Student: The target is a NUDIX hydrolase from Micromonosporaceae: MQDPERPIITTATRQVYASRWWQVEEHDVVHADGTPGMFNVLHCGDGVTILAVTSDGDLCLIREYKYAIGRHILQLPSGGVDDGEQPLQAAMRELLEETGLAAATWTSAGIVHPYPTNVAATVHLFIAHDARPVQDPEPGIDLLRVDRDTALDLITKHEVTHAASLACLLTYLLRERVHPPAGGG

The starting binder is this nanobody: QVQLVESGGGLVQPGGSLRLSCAASGFTISTAFMGWYRQAPGKQRELVARFLNNGRTYYADSVKGRFTISGDNAKNTVYLQMNSLKPEDTAVYYCNAIALDPDEEGVTRDYWGQGTQVTVSS

Folding the sequences together gives this model.
Amino acid sequence: MQDPERPIITTATRQVYASRWWQVEEHDVVHADGTPGMFNVLHCGDGVTILAVTSDGDLCLIREYKYAIGRHILQLPSGGVDDGEQPLQAAMRELLEETGLAAATWTSAGIVHPYPTNVAATVHLFIAHDARPVQDPEPGIDLLRVDRDTALDLITKHEVTHAASLACLLTYLLRERVHPPAGGG
Amino acid sequence: QVQLVESGGGLVQPGGSLRLSCAASGFTISTAFMGWYRQAPGKQRELVARFLNNGRTYYADSVKGRFTISGDNAKNTVYLQMNSLKPEDTAVYYCNAIALDPDEEGVTRDYWGQGTQVTVSS
């Protein structure tokens, strides 16, 4: 008899692939109607995505080559959460490594699940306030500083295709409509 | 109370070596970004080296290959090994930390030491 809060019951698991970065499990399951099934589940660890906002209100984006897609895309600074690292610590580190920026104040913009059907991972979204340069940015990453209106234009023209970046940008921009910063906007 | 205490500065001849130490208290260096800055008379303070919580390092171009930053988590201390010193390296060297505030969620702080003088002269 299926628990309604657990509508799919795992009956067996097996690891079918592993590398330094991720692993794949096969799960035999029974659906709520008694039908047998199988899921492939990817474990790749959690990630972070950071919207850095300068004191002037500009937003920091990067352009990065994505090997799997075969092209450069616009996104926010992002990276993985290392073992023993909290998500905020990872966000500070990834922002610093990729852009050379540090920020005094950080707020959560929530989470996203990038592919919840098969990927057992959470991406933690952060806004880094009053970001400032403290070292040279990573070579090979194009750093772009855009104002709020340019960011909105990029979003509406579908120029931002990195899902966590889009979620983080929209969360920030929607919160700003409700609670605009001092001086309005 | 957060405190950064530098030591190891002094007078050295060109080509010589010094090792600077920065003892930290009030936070754990493994949770912070530790760095060394320097300021020569009449010049702006500049970043020399940084040591991240994941072990990655950054060096200014002017010191690459000559200086090495490292950390000792057990002693809560960061080091700057300075080799092949030049008169241009003469400056006050400051330890810096960028760390999460333990009491205010989402807040980071910059902490600075008092500085230690390094003089390279013939």

Tutor: All structures and binding effects here are computed, not measured, and may be mistaken.

Student: The first round is R50M/Y58D, numbering straight along the nanobody. In CDR2, R50 hydrogen-bonds to the target's Q135 and V134 backbone, while Y58 lies against Q135 and D136, hydrogen-bonding to the latter. What happens?

Tutor: The modelled interaction gets much weaker, with no reliable placement of the binder. Methionine cannot replace arginine's hydrogen bonds, and aspartate may repel the target's D136. The starting design remains our template.

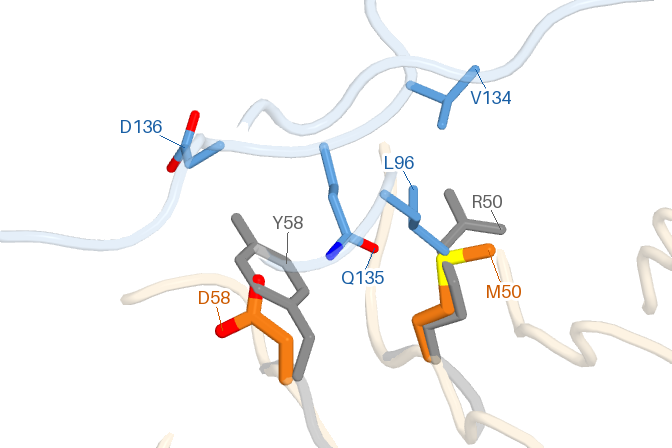
R50M/Y58D near target L96, V134, Q135 and D136, with old side chains gray, new ones orange and target residues blue. These views use one predicted model apiece and draw its polar contacts as dashes; the discussion ignores those that don't recur across predictions.

Student: Next comes N53E/I98Y. N53 hydrogen-bonds to the target's E85, and I98, in CDR3, has no consistent contact.

Tutor: A large predicted loss, leaving the binding position uncertain. Glutamate might repel E85, or tyrosine might be too bulky; the pair cannot tell us which.

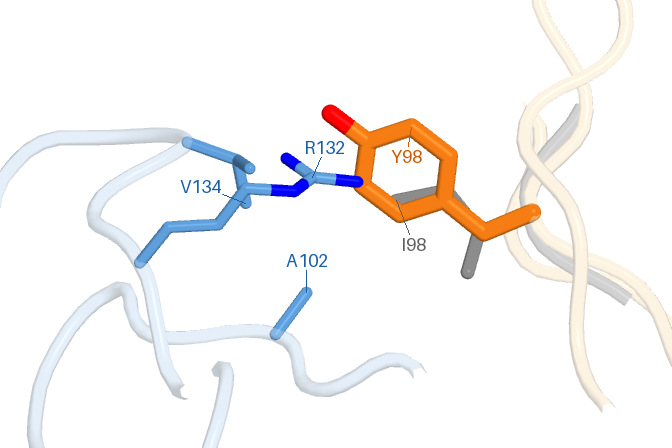
I98Y with target A102, R132 and V134.

Student: What about G106N/D110Y, in CDR3? G106 makes a backbone-to-backbone hydrogen bond with the target's W106, and D110 a salt bridge with its R132.

Tutor: The modelled interaction weakens sharply, and no dependable complex emerges. Tyrosine gives up the charge pairing, and asparagine may hinder the close backbone approach glycine allows.

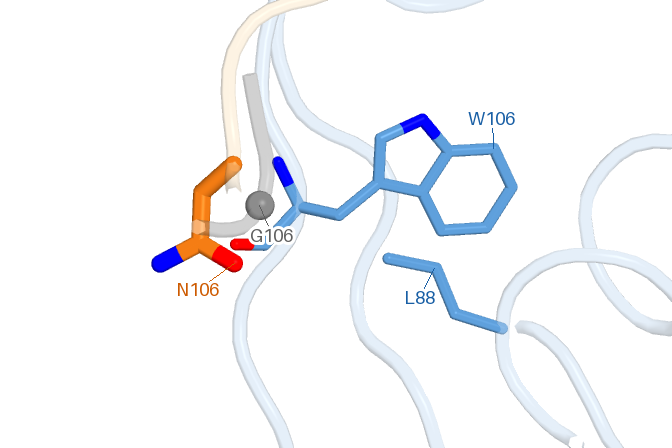
G106N with target L88 and W106.

Student: And G106Y/T108M? Alongside G106's bond to target W106, T108 touches the target's M92 and hydrogen-bonds to the backbone of A103 and A104.

Tutor: The predicted loss is large, with no settled binding mode. CDR3 runs along a target strand here, and bigger side chains could push the backbones apart.

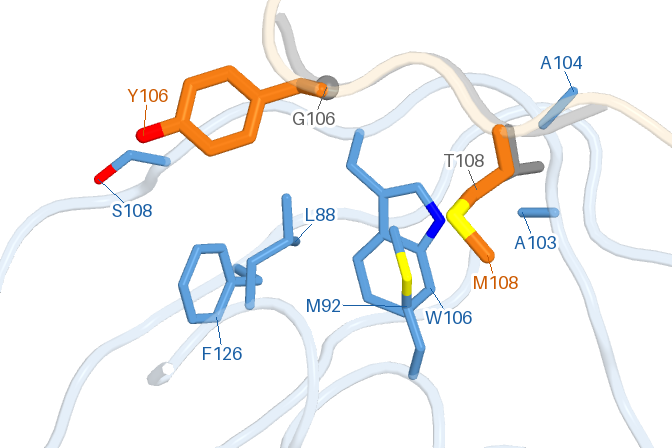
G106Y/T108M with target L88, M92, A104 and W106.

Student: Then L52I/D110E. L52, in CDR2, rests against the target's E97, and D110 pairs with its R132.

Tutor: The modelled interaction gets stronger, so this becomes the template. I52 meets target R93 and L96, and E110 keeps the salt bridge. Binder R56 gains a salt bridge to D82 and approaches the like-charged R93, while some binder contacts with E97 and R93, notably N54's, disappear. Isoleucine may fit this helix better, or glutamate may reach R132 more comfortably.

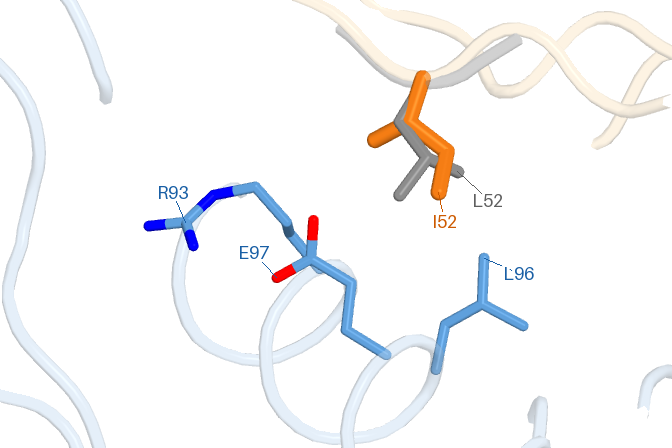
L52I with target R93, L96 and E97.

Student: How does Y58F/L100H fare? Y58 contacts target Q135 and D136, and L100, in CDR3, sits against target L88 and M92.

Tutor: It brings a large predicted loss and no trustworthy placement. Phenylalanine lacks the hydroxyl to bond with D136, and polar histidine probably suits that greasy helix patch poorly.

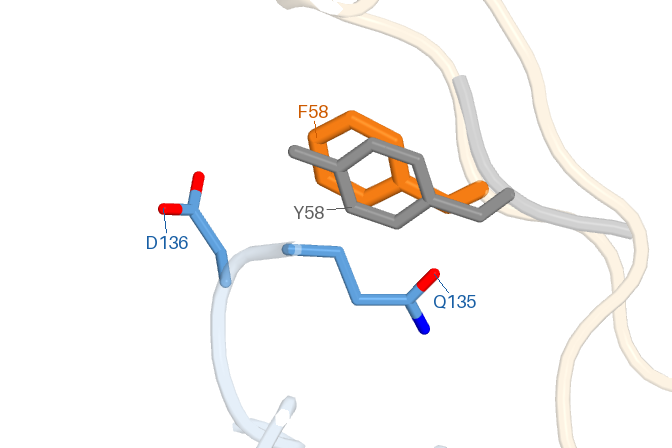
Y58F with target Q135 and D136.

Student: Now N54L/T108F. N54 only grazes the target's D82, while T108 lies against its M92 and bonds to the A103 and A104 backbone.

Tutor: The modelled interaction is far weaker, its geometry unresolved. A ring may be too big at 108, though leucine beside acidic D82 could also contribute.

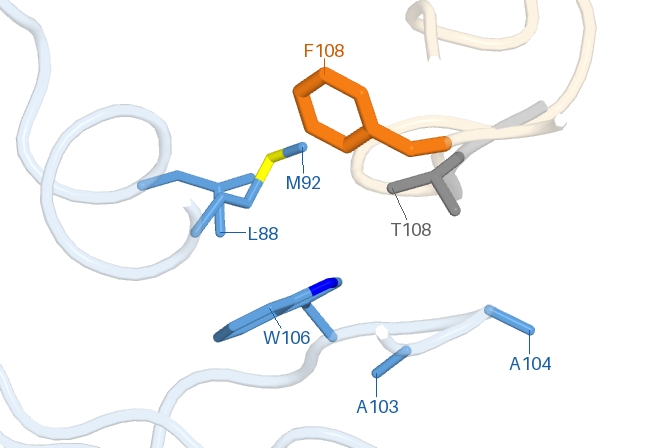
T108F with target L88, M92, A103, A104 and W106.

Student: What of F33E/G106V? F33, in CDR1, covers the target's M92, R93 and L96, and G106 bonds to its W106.

Tutor: Another large predicted loss, without a convincing complex. Glutamate puts charge against a largely hydrophobic surface, and branched valine may obstruct the backbone pairing.

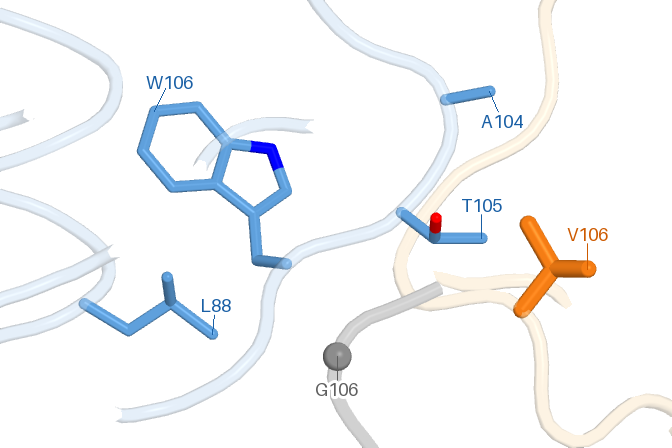
G106V with target L88, A104, T105 and W106.

Student: Next is A32G/T108V. A32, in CDR1, has no regular target contact; T108 has target M92 and the A103 and A104 backbone.

Tutor: This is a predicted gain, and the template takes both substitutions. V108 loses threonine's side-chain hydrogen bonds but keeps the backbone bond to A104 and nestles against M92 and A104. A nonpolar group of the same size plausibly fits better. G32 makes no steady contact either, so any contribution from it is unexplained.

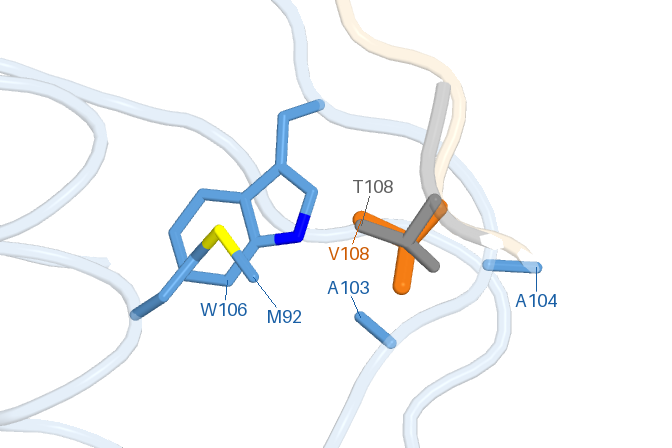
T108V with target M92, A103, A104 and W106.

Student: And L100M/E110D? L100 touches target L88 and M92, and E110 pairs with target R132.

Tutor: The modelled interaction gets weaker, so the template stands. Both new residues keep those partners, but binder V108 loses its side-chain contact with A104. Shorter aspartate or more flexible methionine may shift CDR3.

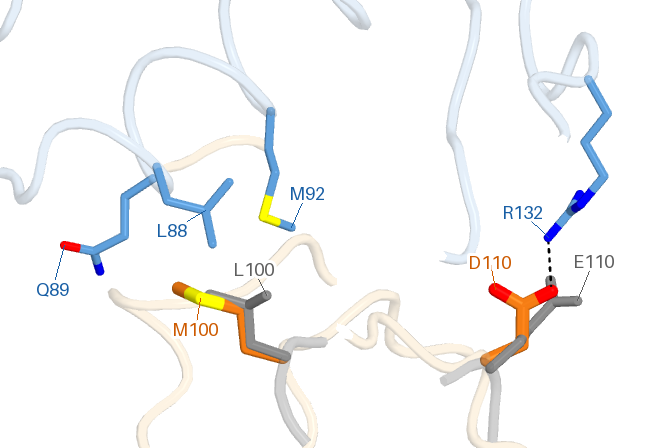
L100M/E110D with target L88, Q89, M92 and R132.

Student: Then T31N/N53S. T31, in CDR1, brushes the target's Q89, and N53 now only skims its E85 and R93.

Tutor: The pair gives a predicted gain and joins the template. N31 still just brushes Q89, and S53 has no lasting contact, so the contacts do not explain the gain.

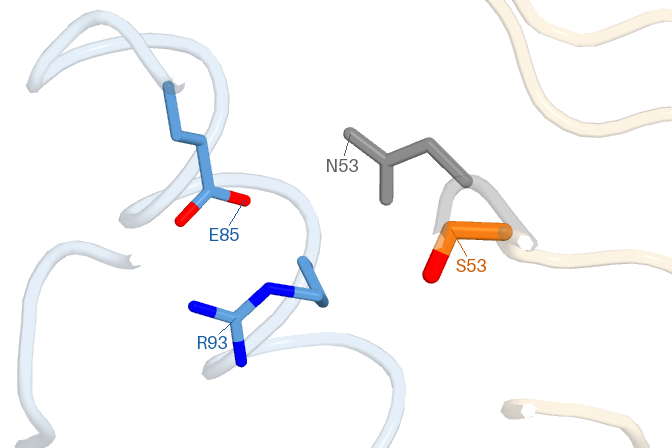
N53S with target E85 and R93.

Student: What about I52L/E110S? I52 lies against target R93 and L96, and E110 bridges to target R132.

Tutor: The modelled interaction becomes much weaker, with no clear docking position. The starting design tolerated leucine, so the likelier cause is serine's inability to form the salt bridge.

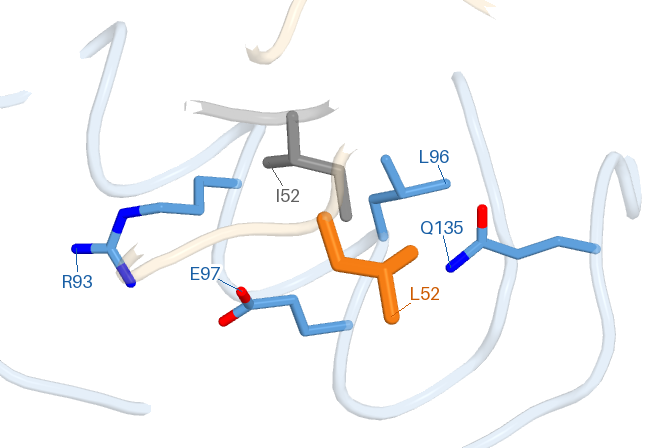
I52L with target R93, L96, E97 and Q135.

Student: Now N31S/R50I. N31 lightly touches target Q89, and R50 bonds to target V134 and Q135.

Tutor: The predicted loss is large, and the placement unreliable. Isoleucine's side chain cannot donate hydrogen bonds, which probably matters more than the peripheral substitution at 31.

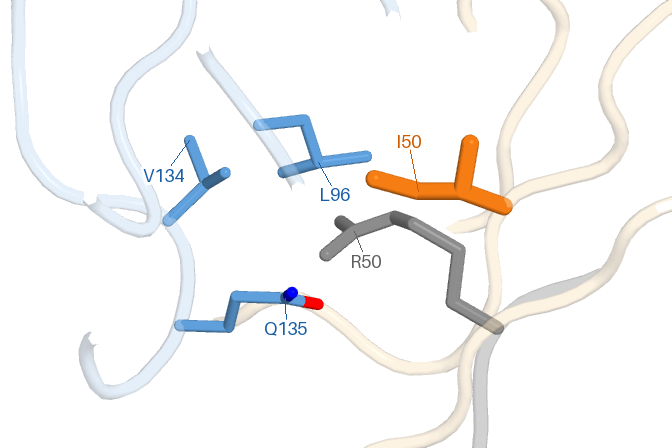
R50I with target L96, V134 and Q135.

Student: How about V108A/E110N? V108 contacts target M92 and A104, and E110 pairs with target R132.

Tutor: A much weaker modelled interaction results, with no well-defined complex. Alanine may leave a gap beside M92, while asparagine removes the charge opposite R132.

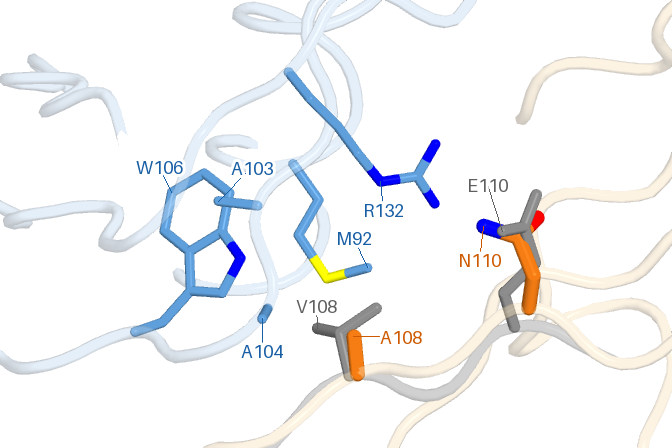
V108A/E110N with target M92, A103, A104, W106 and R132.

Student: Next, Y58T/L100W. Y58 lies along target Q135 and D136, and L100 against target L88 and M92.

Tutor: That is a large predicted loss, and the binder finds no secure position. Threonine is probably too short to reach D136, and tryptophan may overfill leucine's space.

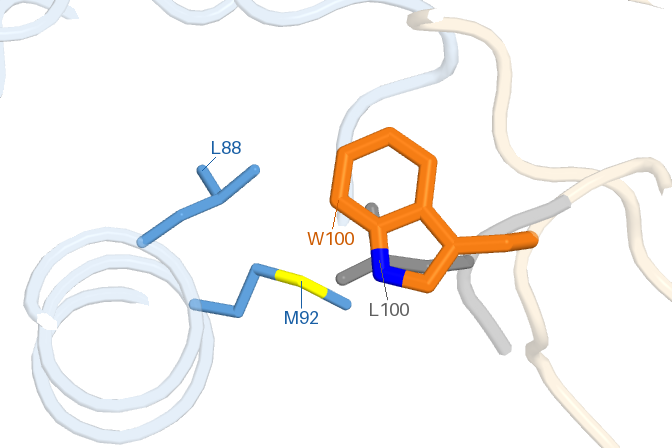
L100W with target L88 and M92.

Student: And N31F/R50H? N31 sits at the edge of target Q89, while R50 hydrogen-bonds to target V134 and Q135.

Tutor: The modelled interaction weakens greatly, leaving the arrangement in doubt. Histidine can hydrogen-bond but likely lacks arginine's reach; phenylalanine's share is unknown.

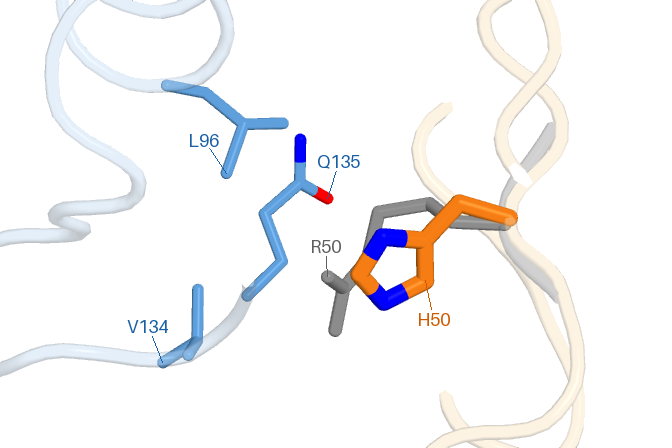
R50H with target L96, V134 and Q135.

Student: Then R56L/G106A. R56, in CDR2, lies against target R93 and E97 and forms salt bridges with D82 and E97. G106 bonds to target W106.

Tutor: The predictions show a large loss and no credible placement. Leucine forfeits the salt bridges, and even a methyl group may be unwelcome at 106.

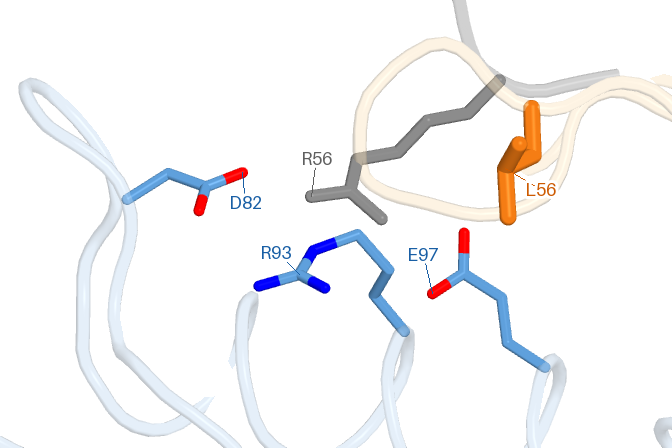
R56L with target D82, R93 and E97.

Student: What about Y58H/E110M? Y58 contacts target Q135 and D136, and E110 pairs with target R132.

Tutor: The modelled interaction gets much weaker, although the binder still has a defined position. H58 touches only Q135, and M110 meets V134 instead of R132. Binder Y37 gains a hydrogen bond to the V134 backbone, and I52 replaces R56 in lying against E97. These apparently cannot make up for the lost links to D136 and R132.

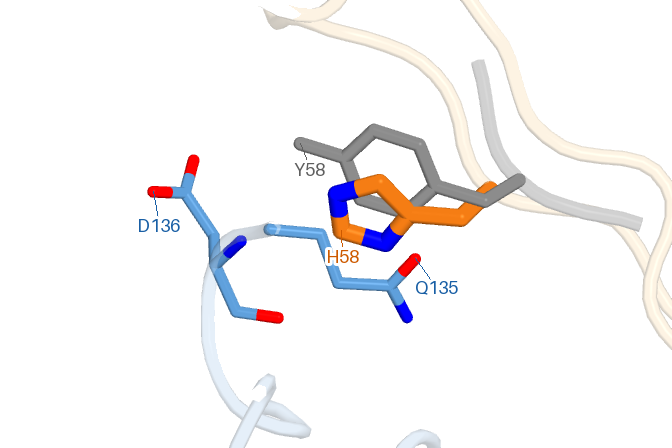
Y58H with target Q135 and D136.

Student: Which design comes out best overall?

Tutor: The template carrying T31N/A32G/L52I/N53S/T108V/D110E, a large predicted gain over the start, with a confidently modelled interface: QVQLVESGGGLVQPGGSLRLSCAASGFTISNGFMGWYRQAPGKQRELVARFISNGRTYYADSVKGRFTISGDNAKNTVYLQMNSLKPEDTAVYYCNAIALDPDEEGVVREYWGQGTQVTVSS

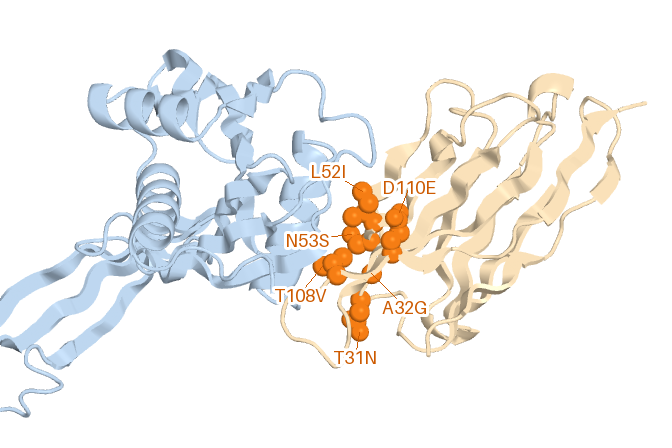
The final complex, with the target pale blue, the binder pale orange and side chains that differ from the start as orange spheres.

Student: So what does this target want from a binder?

Tutor: The predictions favor hydrophobic cover for its helical surface: binder F33 over M92, R93 and L96, I52 beside R93 and L96, and L100 against L88 and M92. Along the target's strand, they favor glycine at binder 106 and a compact valine at 108, whose backbones bond to W106 and A104.

Around that core, they favor long polar side chains on the binder: R50 for the target's V134 and Q135, Y58 for D136, R56 for D82 and E97, and an acid at 110, seemingly best as glutamate, for R132. Binder L47 adds contact with Q135, and I98 with A102 and V134.

They argue against any side chain at 106, a different size at 108, polar or bulky replacements at 100, charge at 33, and removing those hydrogen bonds and salt bridges. Since the substitutions always come in pairs, each single-position preference remains an inference.